Student: What is the starting design, and how does it sit on its target?

Tutor: It is a 93-residue minibinder against a DUF3081 domain-containing protein from Gammaproteobacteria. All structures and binding changes here are a model's predictions rather than experimental observations.

Student: So these are the sequences.

Target: MLGVVLGHILILGVGNLEQHIEPKVVMLAAECIRQKGSMEGGKLIYQQISLELSYDGYTIMLSDHKVKLTLFFHNKMKIECAQNRDLESFYEKLKNIARTVF

Starting binder: SSSNRPLRVKVTVSWQGGRILLAAFVVDERGEVESINIYLVHPDKSVEIVMSTDEDDARRVLRALEEVVKENYDFLKEKAERGENPRFSIIVQ

The two are predicted to dock like this:
Amino acid sequence: MLGVVLGHILILGVGNLEQHIEPKVVMLAAECIRQKGSMEGGKLIYQQISLELSYDGYTIMLSDHKVKLTLFFHNKMKIECAQNRDLESFYEKLKNIARTVF
Amino acid sequence: SSSNRPLRVKVTVSWQGGRILLAAFVVDERGEVESINIYLVHPDKSVEIVMSTDEDDARRVLRALEEVVKENYDFLKEKAERGENPRFSIIVQ
């Protein structure tokens, strides 16, 4: 089973998503998880968000149980989720985490 | 903002996939983050921008980080490998 929720993978530009997901928020949240997270199963976990970096270090992969967000070079994003409300909840968690990076 | 204003930068250091990862936070006078830029330090001590929220900041900070890495590579590597994740601050003219 592929585990693809919508059957399609979207690559979205900065500020063009319905939720207006900012790469700055994603990058700040990722750094906070890198600093404060606990290693579980090869991923860093902090406040119910998992962080995984690609082998080559050029992508950031953040997820919870319903959403996977991948941030690529040049701030392009791929988001996998079934429902927009799941993305909204996920992004609120990222914003809360991003506020605590220092 | 006038060109070439000094940048106040906070840097975090971590270990990622056999390399040093540097996250550079450009902050304003109130301490708010204006940009975050991510760099990888390769084993030959070269520094590469891998993600940025402000390309001009990223390039200005890159030059300063290249000097820090040149002078401190072994120290940063040792600390990052151990998960100590040191932090430092720089002013970029």

Tutor: Yes. The binder lays a beta sheet across a target helix and its neighboring strands and loops. Binder Phe25, Ile36 and Ile38 cover the helix around Met27 and Leu28, while binder Thr12, Ser14 and Leu21 face its polar stretch of Glu31, Arg34 and Gln35. On strand 4, binder Glu48 and Val50 meet target Tyr58, and Met51 nestles among target Met27, Thr59, Ile60, Leu71 and Phe72. This is the first working design, the reference until a variant outranks it.

Student: What happens with p.Phe25Leu, p.Ile36Leu and p.Glu48Met together?

Tutor: The variant ranks far lower. Originally, binder Phe25 touches target Leu28, Glu31, Val101 and Phe102, Ile36 covers target Met27 and Leu28, and Glu48 hydrogen-bonds to target Tyr58. The mutant cannot be placed reliably, so its contacts are unknown. Losing an aromatic ring or that hydrogen bond could matter, but the causes are entangled.

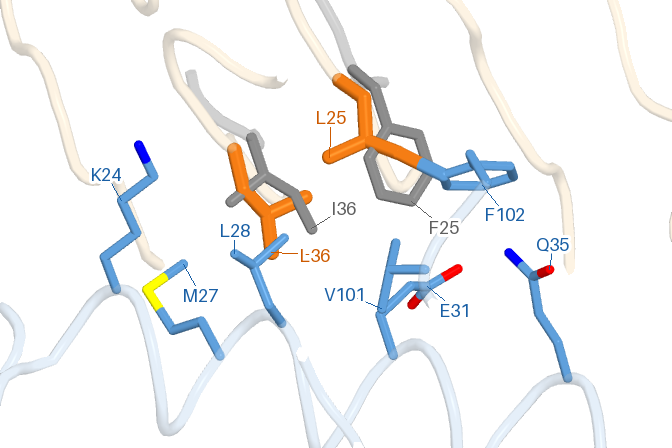
Binder p.Phe25Leu and p.Ile36Leu near target Met27, Leu28 and Phe102, with old side chains gray, new ones orange and target residues blue. Only one of the repeated predictions is pictured each time, with dashes for its possible hydrogen bonds; a bond that most other predictions lack is treated as absent in the text.

Student: And p.Ile36Leu alone?

Tutor: It comes out behind in the prediction. Leucine still contacts target Met27 and Leu28, and binder Thr12 even gains target Phe102, so contacts don't explain the drop. Perhaps isoleucine's branching near the backbone suits strand 3 better.

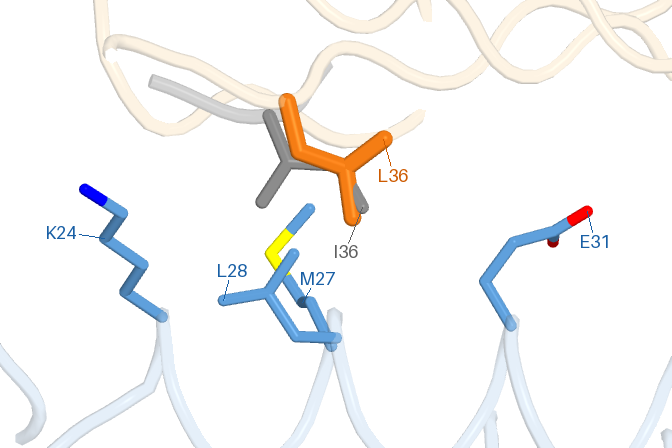
Binder p.Ile36Leu beside target Met27 and Leu28.

Student: What about p.Ile36Phe?

Tutor: That is predicted to be strongly deleterious, and no trustworthy binding arrangement emerges. The ring may be too bulky for isoleucine's place against target Met27 and Leu28. The working design keeps Ile36.

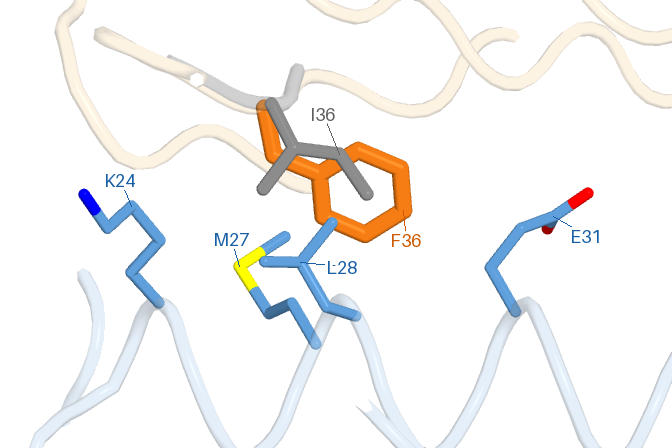
Binder p.Ile36Phe beside target Met27 and Leu28.

Student: Further along that strand, how does p.Ile38Leu fare?

Tutor: It ranks higher and enters the working design. Both side chains rest on target Met27. Leucine branches farther from the backbone, which may fit that flexible, nonpolar partner more snugly.

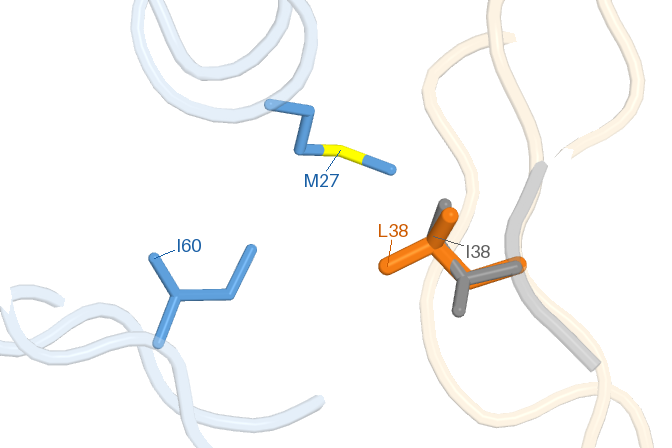
Binder p.Ile38Leu near target Met27 and Ile60.

Student: What does p.Ser52Tyr do on strand 4?

Tutor: It is predicted to be neutral and is not kept. Serine only grazes target Met27 and Asn75 here, and tyrosine adds just a faint touch on target His74.

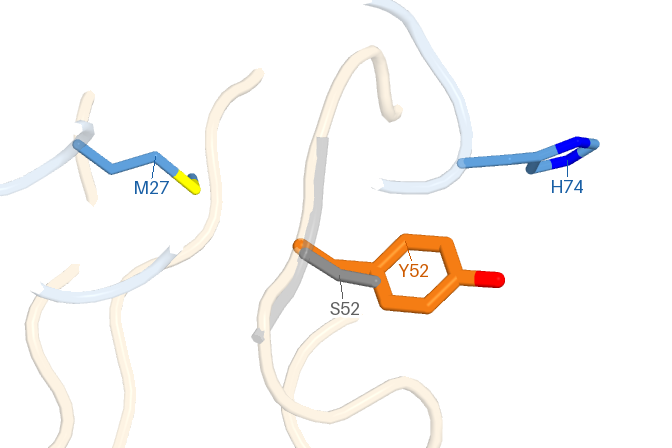
Binder p.Ser52Tyr near target Met27 and His74.

Student: Suppose p.Thr12Phe, p.Val33Ile and p.Asn85Thr are combined?

Tutor: They come out far behind in the prediction. Binder Phe12 reaches target Phe102 but lacks threonine's hydrogen bond to target Glu31. In the binder's loops, Ile33 adds packing on target Lys24 and Phe102, and Thr85 settles against target Gln35. Binder Gln16 loses its bond to the backbone of target Ser54. The lost polar contacts may outweigh the added packing, though no mutation can be singled out.

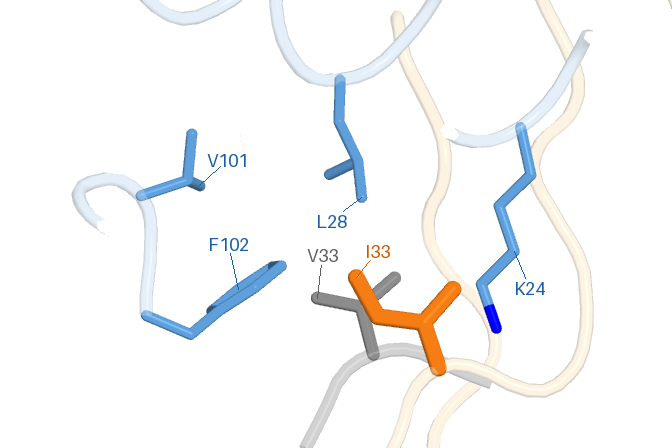
Binder p.Val33Ile near target Lys24, Leu28 and Phe102.

Student: And p.Ala23Arg with p.Val33Tyr and p.Ser52His?

Tutor: This variant ranks much lower, and the binder shifts on the target. Replacing the small strand 2 alanine with arginine makes a salt bridge to target Glu31, but brings positive charge near target Arg34. Binder Tyr33 gains target Phe102 and gives up the backbone bond to target Lys24, while binder His52 bonds through its backbone to target Asn75. Binder Lys10 and Thr12 lose contacts, so the added bulk may be dislodging the sheet.

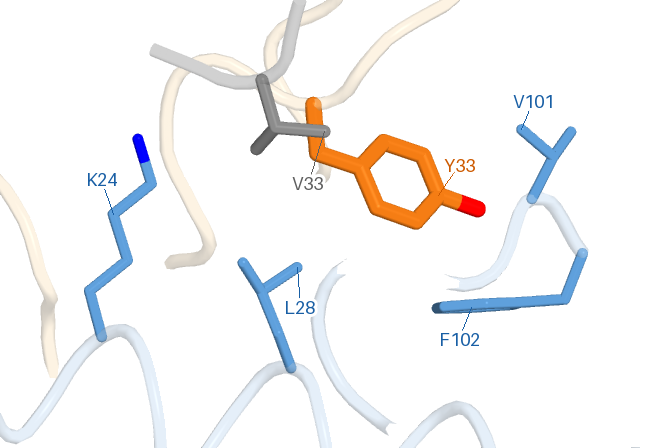
Binder p.Val33Tyr near target Lys24, Leu28 and Phe102.

Student: What about p.Leu38Val?

Tutor: It is predicted to be deleterious, so Leu38 stays. The shorter valine scarcely reaches target Met27. With the isoleucine comparison, that suggests both reach and shape count here.

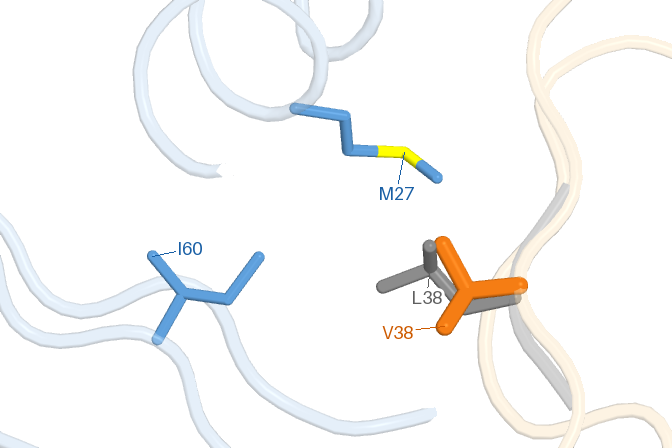
Binder p.Leu38Val near target Met27 and Ile60.

Student: How does p.Leu21Arg do on strand 2?

Tutor: It comes out ahead in the prediction and joins the working design. Leucine simply leans on target Arg34. Arginine keeps that packing and forms a salt bridge with target Glu31, which apparently outweighs having two positive charges close together. Binder Gln16 also gains a hydrogen bond to target Arg34, while Thr12 loosens from target Gln35.

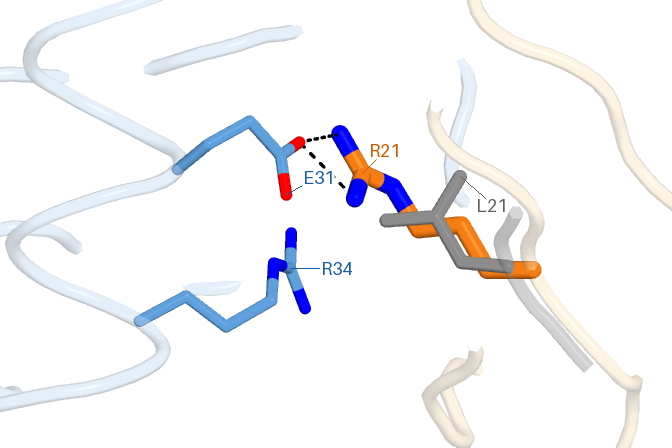
Binder p.Leu21Arg beside target Glu31 and Arg34.

Student: With that arginine present, what does p.Ser52Tyr give?

Tutor: The rank is about the same, and serine stays. Binder Tyr52 makes a backbone hydrogen bond to target Asn75, but binder Gln16 loses contact with target Ser54 and Gly57, possibly cancelling any gain.

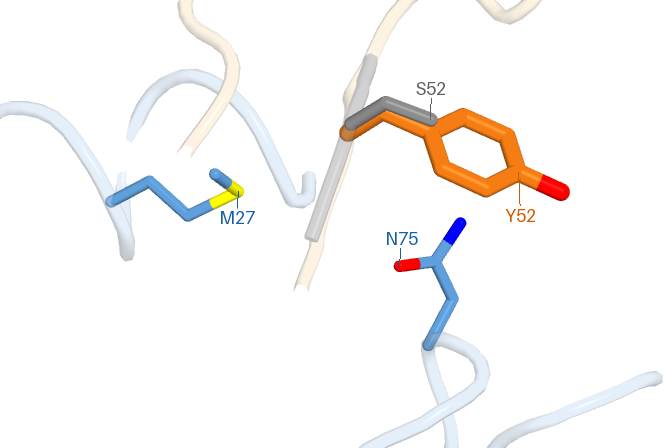
Binder p.Ser52Tyr near target Met27 and Asn75.

Student: What about p.Leu62Ala in the binder's first helix?

Tutor: The prediction is neutral, and it is not adopted. Neither residue makes lasting contact with the target, which is probably why it matters little.

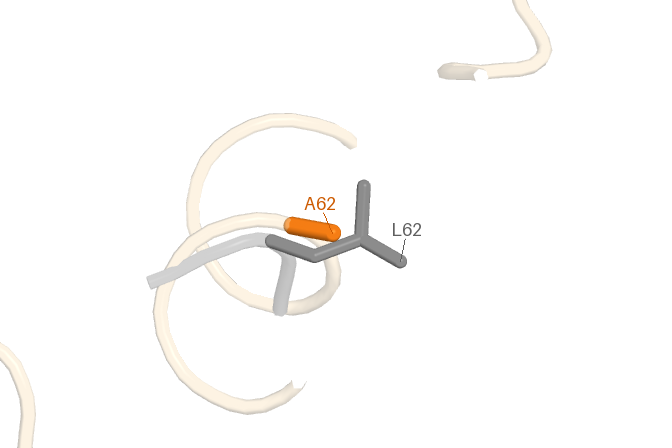
Binder p.Leu62Ala, with no target residue close enough to draw.

Student: And p.Lys10Arg, p.Arg21Ala and p.His42Arg together?

Tutor: That combination is predicted to be strongly deleterious. Binder Arg10 rests on target Phe102 as lysine does, and Arg42 loses histidine's marginal touch on target Tyr58. Binder Ala21 forfeits the salt bridge to target Glu31 and most of the packing on Arg34. That is the likeliest cause, although this variant doesn't isolate it.

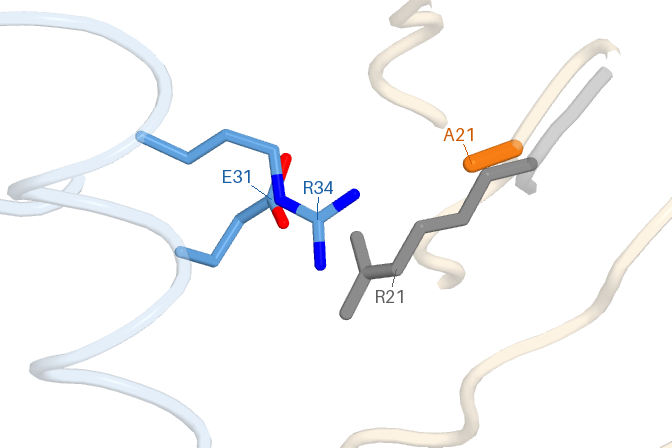
Binder p.Arg21Ala beside target Glu31 and Arg34.

Student: How does p.Val50Leu compare?

Tutor: It ranks lower. Either residue lies against target Tyr58, but binder Gln16 loses its hydrogen bond to target Ser54. Compact valine, which favors strands, may seat this edge of the sheet better.

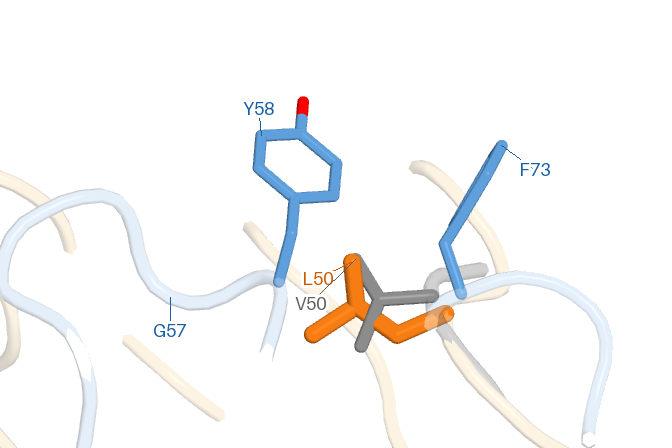
Binder p.Val50Leu near target Tyr58 and Phe73.

Student: And p.Thr12Lys on strand 1?

Tutor: It comes out level in the prediction and is left out. Threonine by now only brushes target Glu31 and Gln35. Lysine hydrogen-bonds to target Gln35 and the Val101 backbone and lies against Phe102, while binder Gln16 leaves target Leu53. The cost of immobilizing a flexible side chain may offset the new contacts.

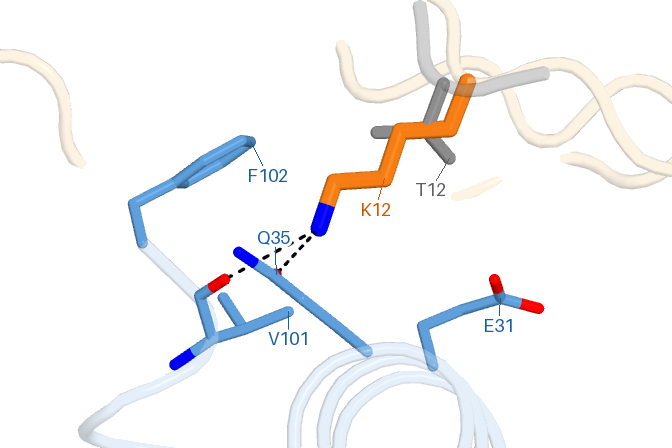
Binder p.Thr12Lys near target Gln35, Val101 and Phe102.

Student: What happens with p.Arg21His?

Tutor: The variant falls behind in the prediction. Histidine is shorter and mostly uncharged; it only skims target Arg34 and Gly57 and makes no salt bridge to Glu31. Together with the leucine and alanine results, this points to a need for length and positive charge.

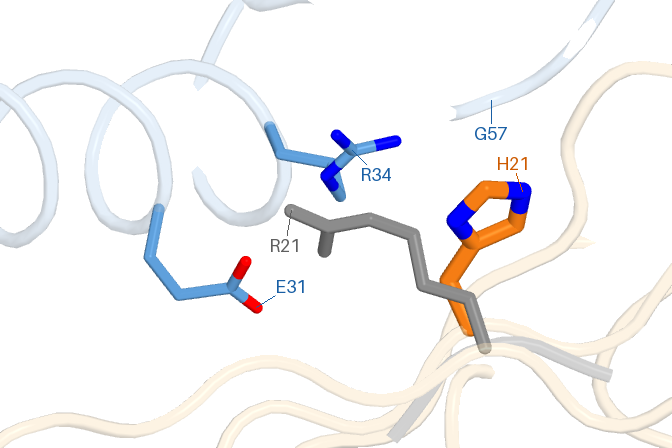
Binder p.Arg21His near target Glu31, Arg34 and Gly57.

Student: What about p.Thr12His, p.Asn37His and p.Ser52Tyr together?

Tutor: They rank higher, and all are carried into the working design. Binder His12 hydrogen-bonds to target Gln35 and touches Phe102, while binder His37 loses asparagine's faint contact with target Met27. Binder Tyr52 now lies against target His74 and Asn75, with a backbone bond to the latter. Binder Gln16, Glu34 and Glu48 gain contacts with target Tyr55, Lys24 and Phe73, respectively, though a few others lapse. Since the tyrosine alone is neutral, the gain may come from its companions or from the combination.

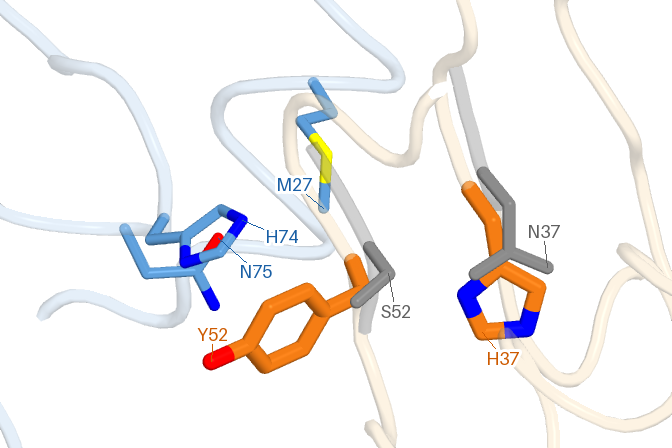
Binder p.Ser52Tyr and p.Asn37His near target Met27, His74 and Asn75.

Student: And p.Tyr52His from there?

Tutor: It is predicted to be deleterious. Histidine loses the packing on target His74 and the bond to Asn75, and those new contacts with target Tyr55, Lys24 and Phe73 disappear too. In this setting, the larger ring seems to help hold the whole arrangement.

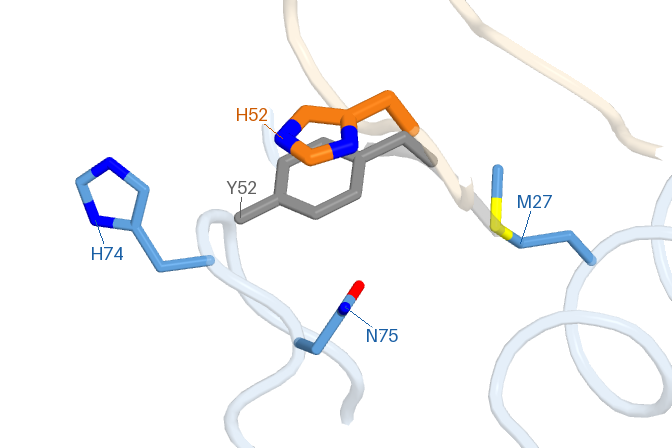
Binder p.Tyr52His near target Met27, His74 and Asn75.

Student: Which design is best overall?

Tutor: The one carrying p.Thr12His, p.Leu21Arg, p.Asn37His, p.Ile38Leu and p.Ser52Tyr. It ranks far above the start, with a confidently predicted interface.

Final binder: SSSNRPLRVKVHVSWQGGRIRLAAFVVDERGEVESIHLYLVHPDKSVEIVMYTDEDDARRVLRALEEVVKENYDFLKEKAERGENPRFSIIVQ

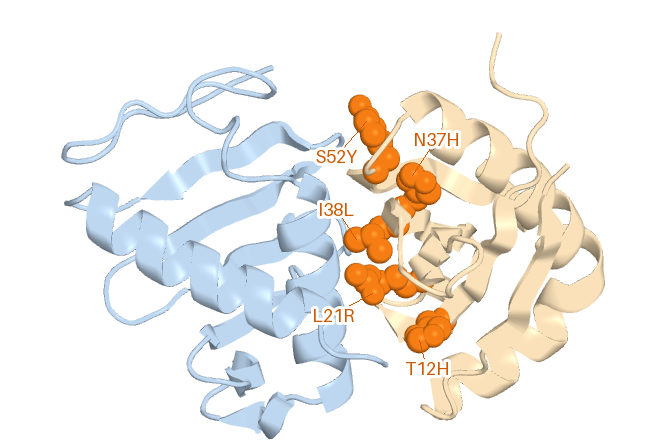
The final complex, with the target pale blue, the binder pale orange and side chains that differ from the start as orange spheres.

Student: So what does this target want from a binder?

Tutor: The predictions favor closely fitted nonpolar side chains over target Met27 and Leu28, with isoleucine at binder position 36 and leucine at 38. Binder Phe25 and Met51 provide broad packing, though neither is varied alone. On the target helix's polar stretch, they favor arginine at binder position 21, pairing with target Glu31.

Along strand 4, they favor valine at 50 against target Tyr58, beside backbone hydrogen bonds to target His74 and Asn75. Tyrosine at binder position 52, against that same loop, and histidine at 12, bonding to target Gln35, are favored as part of a combination with His37.

They disfavor leucine or phenylalanine at binder position 36, shortening 38 or 21, leucine at 50, and exchanging Tyr52 for histidine. Adding bulk at several interface positions together is also risky, since extra contacts alone do not ensure better predicted binding.